# Reshaping a nanobody's binding loops against a DUF433 domain protein

The target is a DUF433 domain-containing protein from Nostocales.

Target sequence: MEPQLIQSSPEILSGTPVFYGTRVPVQTLIDYLKAGESASHTLRERLDDFLEDFPTVSRVQATAFLESLCCKNKYRS

Starting nanobody, numbered like the target sequentially along the chain: DVQLVESGGGSVQAGGSLRLSCAASGRTSDILAMAWFRQAPGKEREFVVAILSIGGSTSYADSVKGRFTISVDNAKDTVYLQMNSLKPEDTAVYYCAAVTIFSRSWEEGAYWGLGTQVTVSS

Modelled complex:
């Protein structure tokens, strides 16, 4: 995974990590996935809600971020 | 809470095939990824394969690439591991695991099944 996914800059939300090229915090996606309006929503449905609400973030960026959370070094015991 | 139940293990001759199942229940809507791990006697547990619940991205250990395939039955919250061209080295207890958005790692906060035995005879 070589493209920049996350950007931190003092000029953007006081250094809060955001999706590259946006002002949308990566934590906002995590909050959407955790909070879900209904317990019956799948993570895919919650992701779709996030992307609708924050259209400057692409599905590719969001998916790559989620892969980085679970698939990088975390598969190693 | 998430509960995982493996099935489909057994004994087979080298070159044979087996299909493992892992049924998830409980708060399955929180599952971020599911995986298979295996542990042979006297060895450490090792990663076999994982699948991301969103998008279906997969990652395989090099030792099983081309021989094992993970798949999902969307209707049943069940993942499958198709194991082809089995070798004696594949003999192990196979564990299903799931991480949620709240898990820190596969070793911390993840959910694990009790395992199913796979034995491959020469």
């Amino acid at each position: 995974m070589e493209p920049q996914l996350i950007q931190s800059s003092p000029e953007i939300l006081s250094g809060t990590p955001v999706f590259y090229g946006t002002r949308v915090p990566v934590q906002t996606l995590i909050d959407y996935l955790k909070a879900g309006e209904s317990a019956s929503h799948t993570l895919r449905e919650r992701l779709d809600d996030f992307l609708e609400d924050f259209p400057t973030v692409s599905r590719v960026q969001a998916t790559a971020f989620l892969e980085s959370l679970c698939c990088k070094n975390k598969y190693r015991s | 809470d998430v509960q995982l139940v493996e099935s489909g293990g057994g004994s087979v001759q080298a070159g044979g095939s087996l299909r493992l199942s892992c049924a998830a229940s409980g708060r399955t809507s929180d599952i971020l990824a599911m995986a298979w791990f295996r542990q042979a006697p006297g060895k450490e547990r090792e990663f076999v394969v994982a699948i991301l619940s969103i998008g279906g991205s997969t990652s395989y250990a090099d030792s099983v690439k081309g021989r094992f395939t993970i798949s999902v039955d969307n209707a049943k919250d069940t993942v499958y591991l198709q194991m082809n061209s089995l070798k004696p080295e594949d003999t192990a207890v196979y564990y299903c695991a799931a991480v949620t958005i709240f898990s820190r790692s596969w070793e911390e906060g993840a959910y694990w099944g009790l395992g199913t035995q796979v034995t491959v005879s020469s």

Every structure and every outcome below was computed by a prediction model, and none was measured in the lab.

1. The first mutant carried S29G in CDR1, S53V in CDR2 and F102V in CDR3. In the starting design, the side chain of Ser29 hydrogen-bonded to the backbone of the target's Ala39, Phe102 lay against Lys34, and Ser53 made only marginal contact with Leu43. The mutant ranked level with the starting design, which remained the running best. The binder shifted slightly on the target. Gly29 now formed a backbone-to-backbone hydrogen bond with Leu43, while Val53 and Val102 had no lasting contact. That new bond may have offset some of what was lost, though the three substitutions can't be separated.

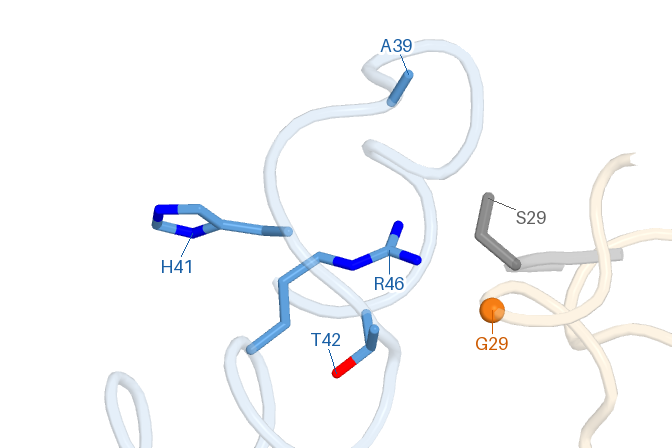
Close-up of S29G, with the old side chain in gray, the new residue in orange and the target's Ala39, His41, Thr42 and Arg46 in blue. The close-ups each come from a single predicted structure, whose polar contacts are dashed; a bond that most other predictions lack is treated as absent in the text.

2. The next mutant paired L32V in CDR1 with S57N in CDR2. Leu32 sat against Leu43 and Cys70 of the target, and Ser57 both touched and hydrogen-bonded to Glu67. This mutant was predicted to bind more weakly, so the starting design stayed in place. The model gave no reliable placement for the new side chains, and their contacts can't be read. Valine is shorter than leucine and may fill the greasy spot by Leu43 less well, but S57N could equally share the blame.

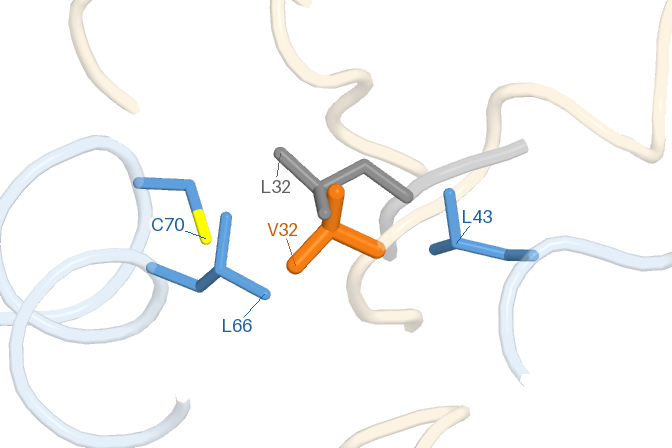
Close-up of L32V, with the target's Leu43, Leu66 and Cys70.

3. Here S53A was the only substitution. Ser53, in CDR2, had just a marginal contact with the target's Leu43. Predicted affinity was essentially unchanged, and the running best kept its serine. The new contacts were too uncertain to interpret. A likely reason for the flat result is that Ser53 contributed little to begin with, so trimming its hydroxyl took little away.

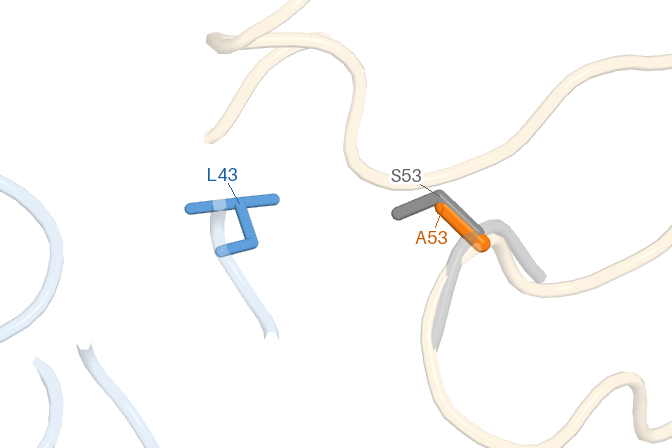
Close-up of S53A, with the target's Leu43.

4. F102L, also made alone, changed the CDR3 residue whose aromatic ring lay against the target's Lys34. The mutant came out level with the running best, which was not replaced. Leu102 still rested against Lys34. Elsewhere, the binder's Glu107 picked up a contact with Tyr75, and Ser29 lost its hydrogen bond to the backbone of Ala39. Leucine is also bulky and nonpolar, which probably explains why it could stand in for phenylalanine beside the lysine.

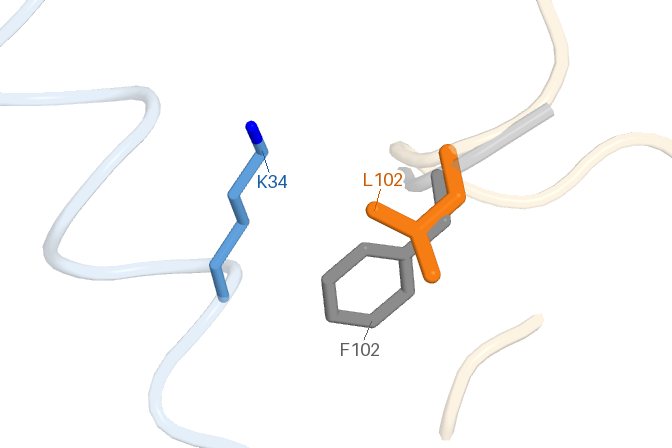
Close-up of F102L, with the target's Lys34.

5. L32M returned to the CDR1 position that touched the target's Leu43 and Cys70, this time as a single substitution. Again the prediction showed no real difference, and Leu32 was retained. Met32 kept both contacts and added Leu66. Around it, the binder's Leu52 gained Cys70 and Val99 gained Lys74, while Ala33 let go of Cys70. Methionine is about as greasy as leucine and similar in size, so it plausibly does the same job.

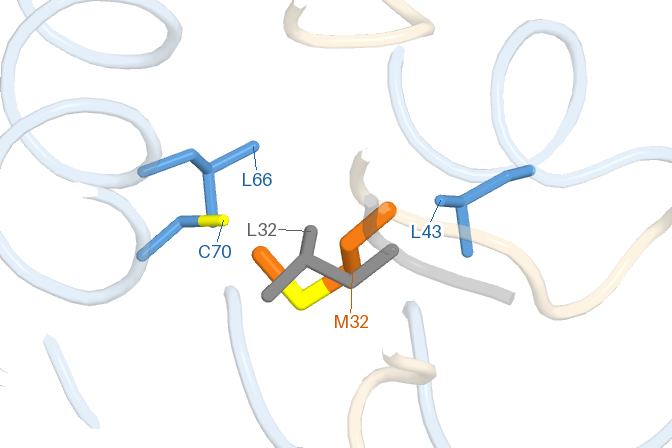
Close-up of L32M, with the target's Leu43, Leu66 and Cys70.

6. L52W put a large aromatic residue into CDR2, where Leu52 had only grazed the target's Glu67 and Cys70. Made alone, it ranked higher than the starting design and became the running best. The pose shifted, and Trp52 settled against Glu67. Nearby, Ile54 gained Thr63 and Leu66, and the backbone of Gly55 hydrogen-bonded to Glu67. In exchange, Ala33 lost Cys70 and Ser57 lost its packing against Glu67. The broader tryptophan surface may have helped by drawing CDR2 closer to this helical face.

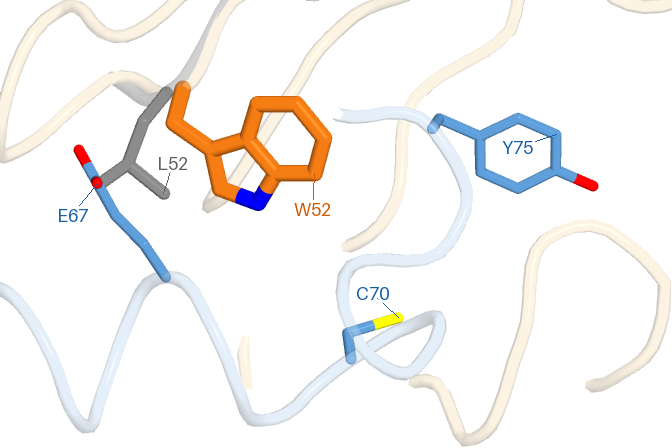
Close-up of L52W, with the target's Glu67, Cys70 and Tyr75.

7. Three substitutions were then made on that design: W52V and I54Y in CDR2, and R104P in CDR3. Trp52 lay against the target's Glu67; Ile54 touched Leu43, Thr63 and Leu66, with its backbone hydrogen-bonded to Arg44; Arg104 made slight contact with Cys70. The mutant was predicted to bind more tightly, and all three changes were carried forward. Tyr54 now covered Leu43, Leu47, Thr63 and Leu66, and its side chain hydrogen-bonded to the backbone of Glu67. Pro104 reached Leu69, while Val52 had no lasting contact. Ala50 gained Tyr75 and Trp112 gained Ser77, but Gly55 lost its bond to Glu67 and Val99 lost Cys70. Tyrosine's mix of ring and hydroxyl suits a site that is greasy with polar edges, though the gain belongs to the set.

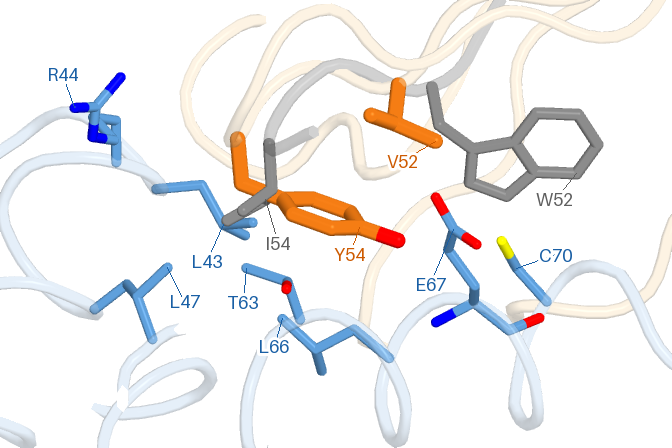
Close-up of I54Y and W52V, with the target's Leu43, Arg44, Leu47, Thr63, Leu66, Glu67 and Cys70.

8. Attention moved to the tip of CDR3 with I101L and F102V. Ile101 sat against the target's Leu33, Lys34 and Leu43, and Phe102 against Lys34. Predicted affinity was far lower, and the running best kept both original residues. No dependable new contacts could be read. Leucine matches isoleucine in size but branches differently, so it may fit less neatly beside Leu33 and Leu43. F102V had cost nothing visible in the first mutant, where it also had company, so neither substitution can be blamed with certainty.

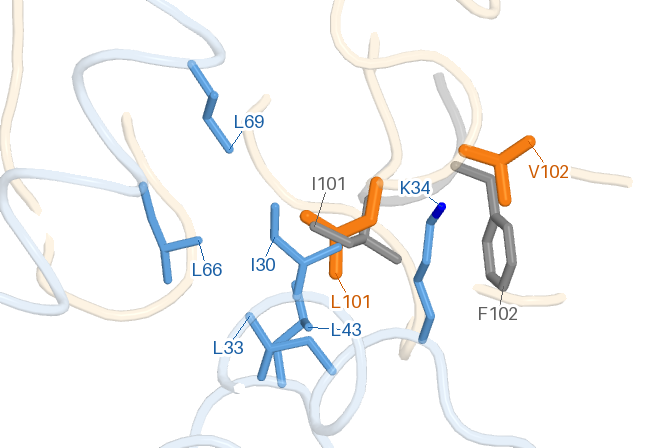
Close-up of I101L and F102V, with the target's Ile30, Leu33, Lys34, Leu43, Leu66 and Leu69.

9. S57Y and S59D changed two small serines toward the end of CDR2. Ser57 hydrogen-bonded to the target's Glu67, and Ser59 lay against Tyr75. This mutant ranked far higher than the running best and replaced it. Tyr57 spread over Glu67, Cys71 and Lys72, while Asp59 stayed against Tyr75 and added a hydrogen bond to it. Tyr54 picked up Arg44 but released Leu43. The likely benefit is that a larger aromatic surface and a better-anchored polar contact replaced two short side chains, although the pair was not split.

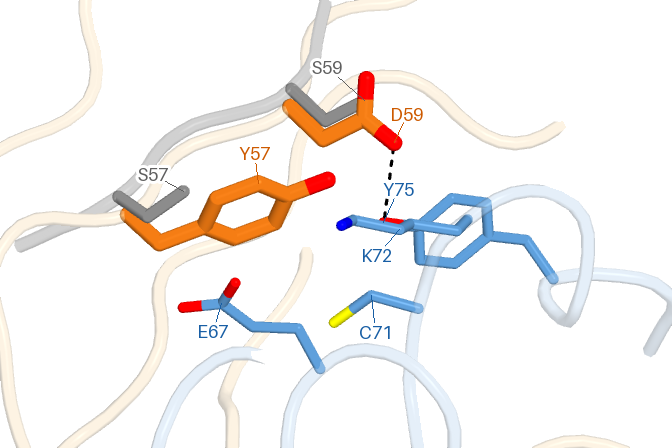
Close-up of S57Y and S59D, with the target's Glu67, Cys71, Lys72 and Tyr75.

10. Y54F, Y57F and E107F placed phenylalanine at two CDR2 positions and one in CDR3. Tyr54 touched the target's Arg44, Leu47, Thr63 and Leu66 and hydrogen-bonded through its side chain to the backbone of Glu67. Tyr57 covered Glu67, Cys71 and Lys72, and Glu107 skimmed Arg76 and Ser77. The mutant was predicted to bind much more weakly, leaving the running best untouched. Its new contacts could not be read reliably. Phenylalanine keeps the ring but lacks the hydroxyl, so Phe54 could not make that side-chain hydrogen bond; this may be part of the loss, with E107F a possible contributor.

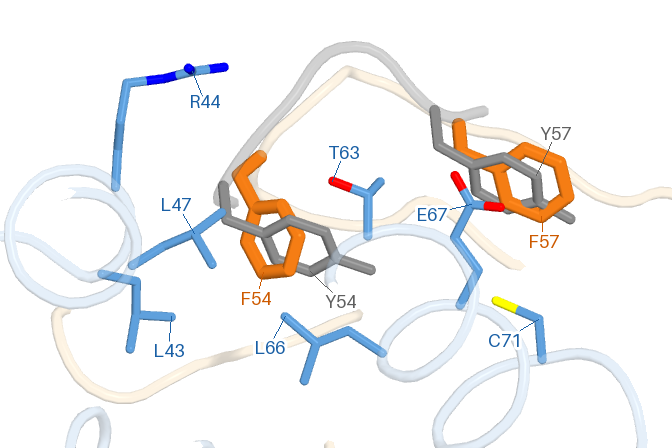
Close-up of Y54F and Y57F, with the target's Leu43, Arg44, Leu47, Thr63, Leu66, Glu67 and Cys71.

11. D30L, a lone substitution in CDR1, removed an aspartate that formed a salt bridge with the target's Arg46. The prediction placed the mutant level with the running best, which kept its aspartate. Leu30 leaned on Glu37 instead, and the binder's Arg27 formed a new salt bridge with that same glutamate. Tyr54 regained Leu43 and Pro104 touched Leu69, while Ile101 lost Leu43. The new charge pair may have made up for the old one.

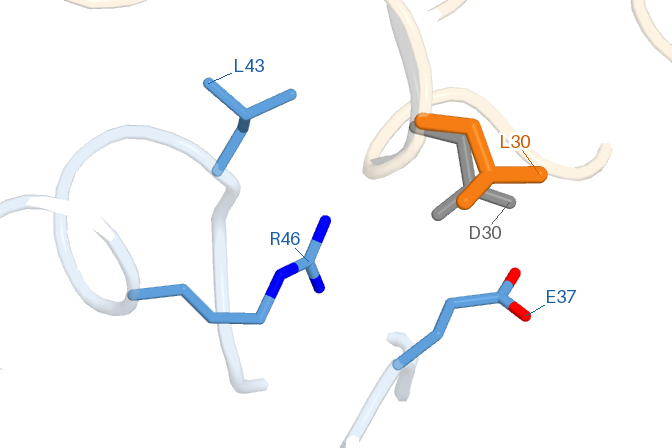
Close-up of D30L, with the target's Glu37, Leu43 and Arg46.

12. S29A and D30P in CDR1 were combined with F102Y in CDR3. Ser29 touched the target's Ala39 and hydrogen-bonded through its backbone to Arg46, Asp30 held its salt bridge with Arg46, and Phe102 lay against Lys34. The mutant ranked far lower and was not carried forward. Ala29 had no lasting contact, and Pro30 met Leu43. Tyr102 stayed against Lys34 and gained a side-chain hydrogen bond to its backbone. Meanwhile Leu32 and Ile101 both lost Leu43, and Tyr54 lost its bond to the backbone of Glu67. Proline's rigidity may have disturbed CDR1, but the three changes remain tangled.

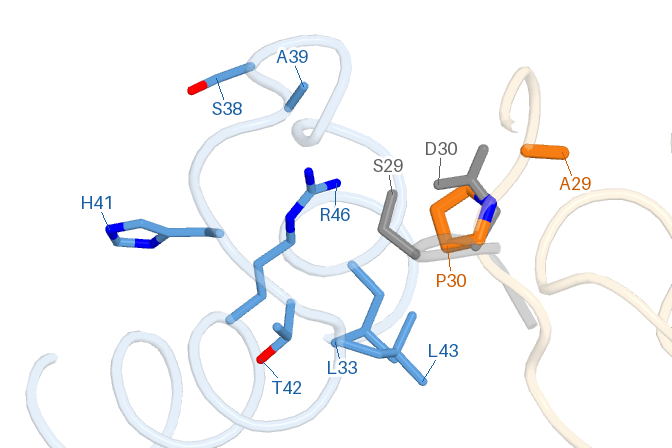
Close-up of D30P and S29A, with the target's Leu33, Ser38, Ala39, His41, Thr42, Leu43 and Arg46.

13. S29A and F102Y appeared together again, now with S53T in CDR2 in place of the proline. Ser29 and Phe102 had the contacts just described, and Ser53 only brushed the target's Leu43 and Arg44. Predicted affinity was again far lower, and the running best stood. The model put the binder in a different pose: Ala29 came marginally near Gln27 and Lys34, Thr53 had no lasting contact, and Tyr102 lay against Pro17. The contacts don't show which substitution caused the move.

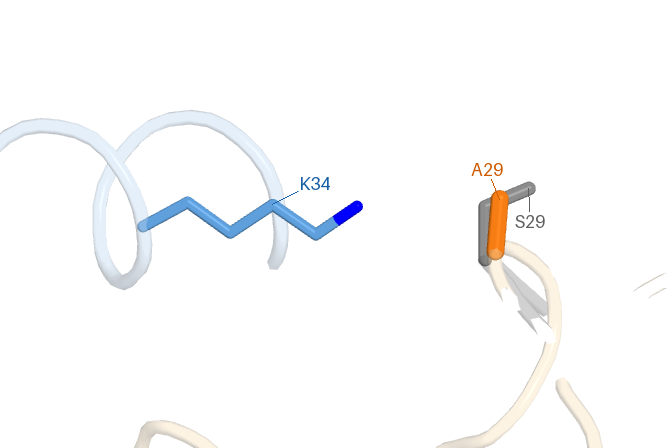
Close-up of S29A, with the old binder laid onto the new pose and the target's Lys34 shown.

14. L32P tested the greasy CDR1 position once more, on its own. In the running best, Leu32 sat against the target's Leu43, Leu66 and Cys70. The mutant was predicted to bind far more weakly, so leucine stayed. No trustworthy contacts emerged for Pro32. Proline is smaller than leucine and constrains the backbone, so it probably both filled the spot poorly and strained the loop.

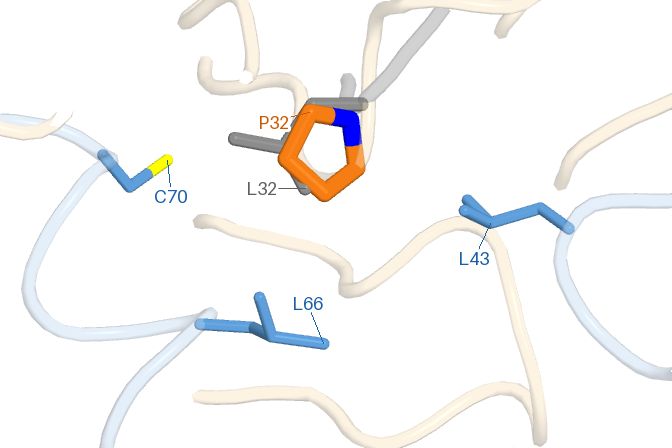
Close-up of L32P, with the target's Leu43, Leu66 and Cys70.

15. Y57L and D59L made both CDR2 positions aliphatic. Tyr57 spanned the target's Glu67, Cys71 and Lys72, and Asp59 touched and hydrogen-bonded to Tyr75. The result was a far lower rank, and neither leucine was kept. Leu57 held on to Glu67 alone, and Leu59 turned up against Cys71. Ala50 lost Tyr75, although Ser29 gained a backbone-to-backbone hydrogen bond with Leu43. Leucine has neither an aromatic ring nor a polar group, which may explain the poorer match to this mixed surface.

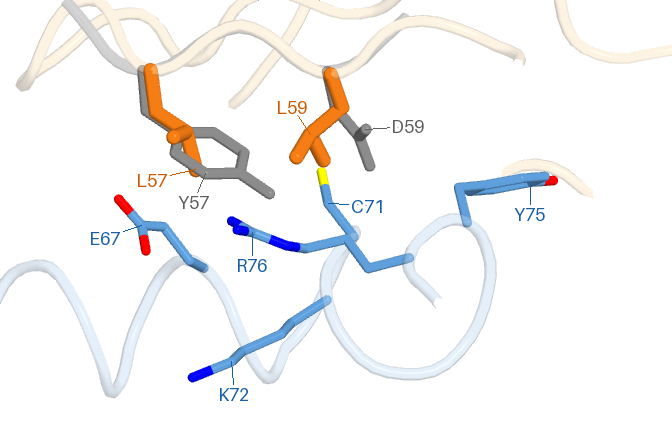
Close-up of Y57L and D59L, with the target's Glu67, Cys71, Lys72, Tyr75 and Arg76.

16. Y54R and D59W altered the same loop differently. Tyr54 covered the target's Arg44, Leu47, Thr63 and Leu66 while bonding to the backbone of Glu67, and Asp59 hydrogen-bonded to Tyr75. Predicted affinity dropped sharply, and the running best was unchanged. The new side chains had no placement worth interpreting. An arginine at 54 would bring positive charge toward the target's Arg44, a plausible source of repulsion, but D59W also removed a polar partner for Tyr75.

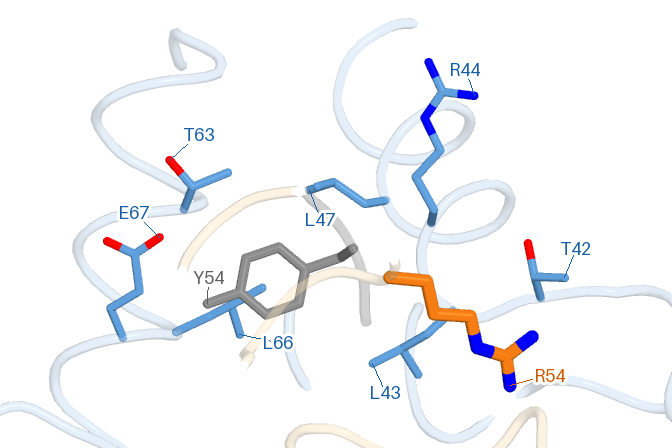
Close-up of Y54R, with the variant laid onto the earlier design's pose and the target's Thr42, Leu43, Arg44, Leu47, Thr63, Leu66 and Glu67 shown.

17. S53Q and D59S were the next CDR2 pair. Ser53 made marginal contact with the target's Leu43 and Arg44, and Asp59 had its contact and hydrogen bond with Tyr75. This mutant, too, was predicted to bind far more weakly, and Asp59 remained. Gln53 merely grazed Arg44, and Ser59 hardly reached Tyr75. Phe37 lost Tyr75, and Tyr57 lost Cys71 and Lys72, while the side chain of Tyr54 found the backbone of Thr63. Serine is shorter than aspartate and uncharged, which fits the weakened hold on Tyr75, though S53Q may have contributed.

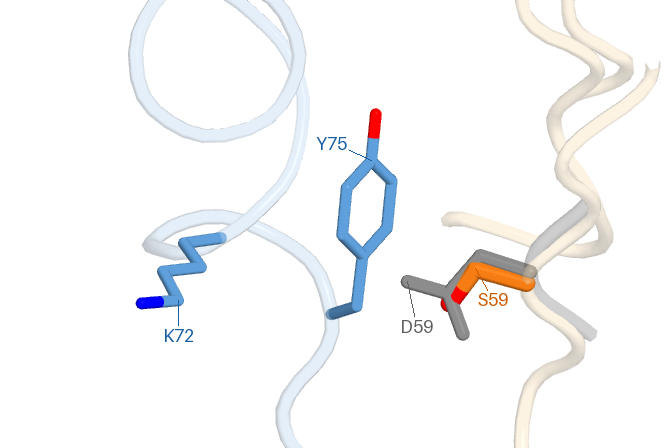
Close-up of D59S, with the target's Lys72 and Tyr75.

18. Y54N in CDR2 was joined by I101Y in CDR3. Tyr54 had its broad contact with the target's Arg44, Leu47, Thr63 and Leu66 and its bond to the backbone of Glu67; Ile101 sat against Leu33, Lys34 and Leu43. The mutant ranked far below the running best, which kept both residues. Its contacts were too uncertain to describe. Asparagine is polar but small and has no ring, so it probably could not cover the same greasy patch. The bulkier Tyr101 may also have fitted badly.

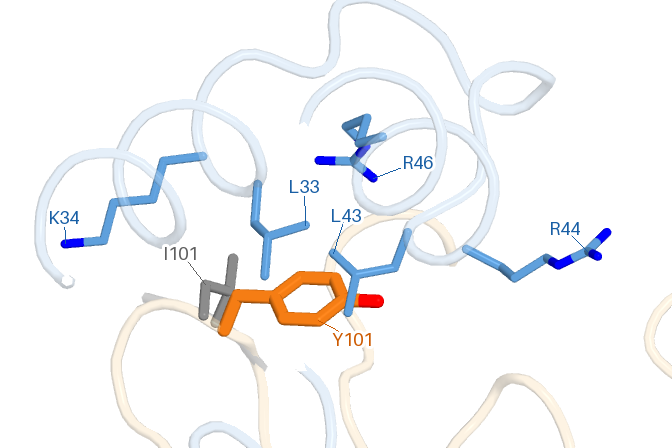
Close-up of I101Y, with the variant laid onto the earlier design's pose and the target's Leu33, Lys34, Leu43, Arg44 and Arg46 shown.

19. Y54N came back, this time with L32Y in CDR1. Leu32 rested against the target's Leu43, Leu66 and Cys70, beside the patch covered by Tyr54. Predicted affinity was again much lower, and the substitutions were dropped. No new contacts could be assigned with any assurance. Losing the ring at 54 is a reasonable suspect here as well, while Tyr32 brought a hydroxyl and extra bulk to a spot previously filled by a purely greasy side chain.

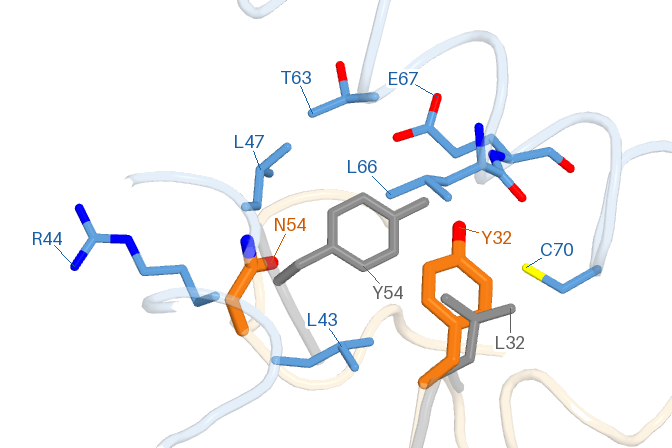
Close-up of Y54N and L32Y, with the variant laid onto the earlier design's pose and the target's Leu43, Arg44, Leu47, Thr63, Leu66, Glu67 and Cys70 shown.

The overall best was therefore the mutant from paragraph 9, which carries L52V, I54Y, S57Y, S59D and R104P relative to the start and is predicted to bind far more tightly.

Best design: DVQLVESGGGSVQAGGSLRLSCAASGRTSDILAMAWFRQAPGKEREFVVAIVSYGGYTDYADSVKGRFTISVDNAKDTVYLQMNSLKPEDTAVYYCAAVTIFSPSWEEGAYWGLGTQVTVSS

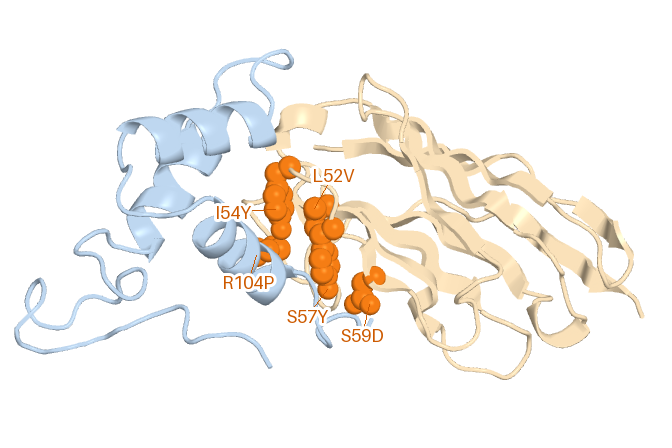
The whole complex, with the target in pale blue, the binder in pale orange and the side chains that differ from the start as orange spheres.

What does this target want from a binder? The predictions favor a CDR2 that combines aromatic surface with well-placed polar groups. Tyrosine at 54 covers the patch around Leu47, Thr63 and Leu66 and bonds to the backbone of Glu67. Tyrosine at 57 lies over Glu67, Cys71 and Lys72, and aspartate at 59 holds Tyr75. Every replacement tried at these three positions after they were in place ranked far lower, but always alongside another change, so their separate worth is unproven.

CDR1 position 32 calls for a flexible, greasy side chain against Leu43 and Cys70. Leucine and methionine were predicted to be equivalent, and proline should be avoided. In CDR3, isoleucine at 101 fits beside Leu33, Lys34 and Leu43, and both replacements came with large predicted losses in paired changes. Position 102 needs nonpolar bulk near Lys34; leucine served as well as phenylalanine, while tyrosine appeared only in poorly ranked combinations.

Other positions look more forgiving. Aspartate at 30 pairs with Arg46, yet leucine alone did no predicted harm. Alanine was tolerated at 53, and valine at 52 was compatible with the best design even though it touches little. The predictions thus favor keeping the CDR2 trio and the greasy contacts at 32 and 101 intact, and exploring elsewhere one substitution at a time.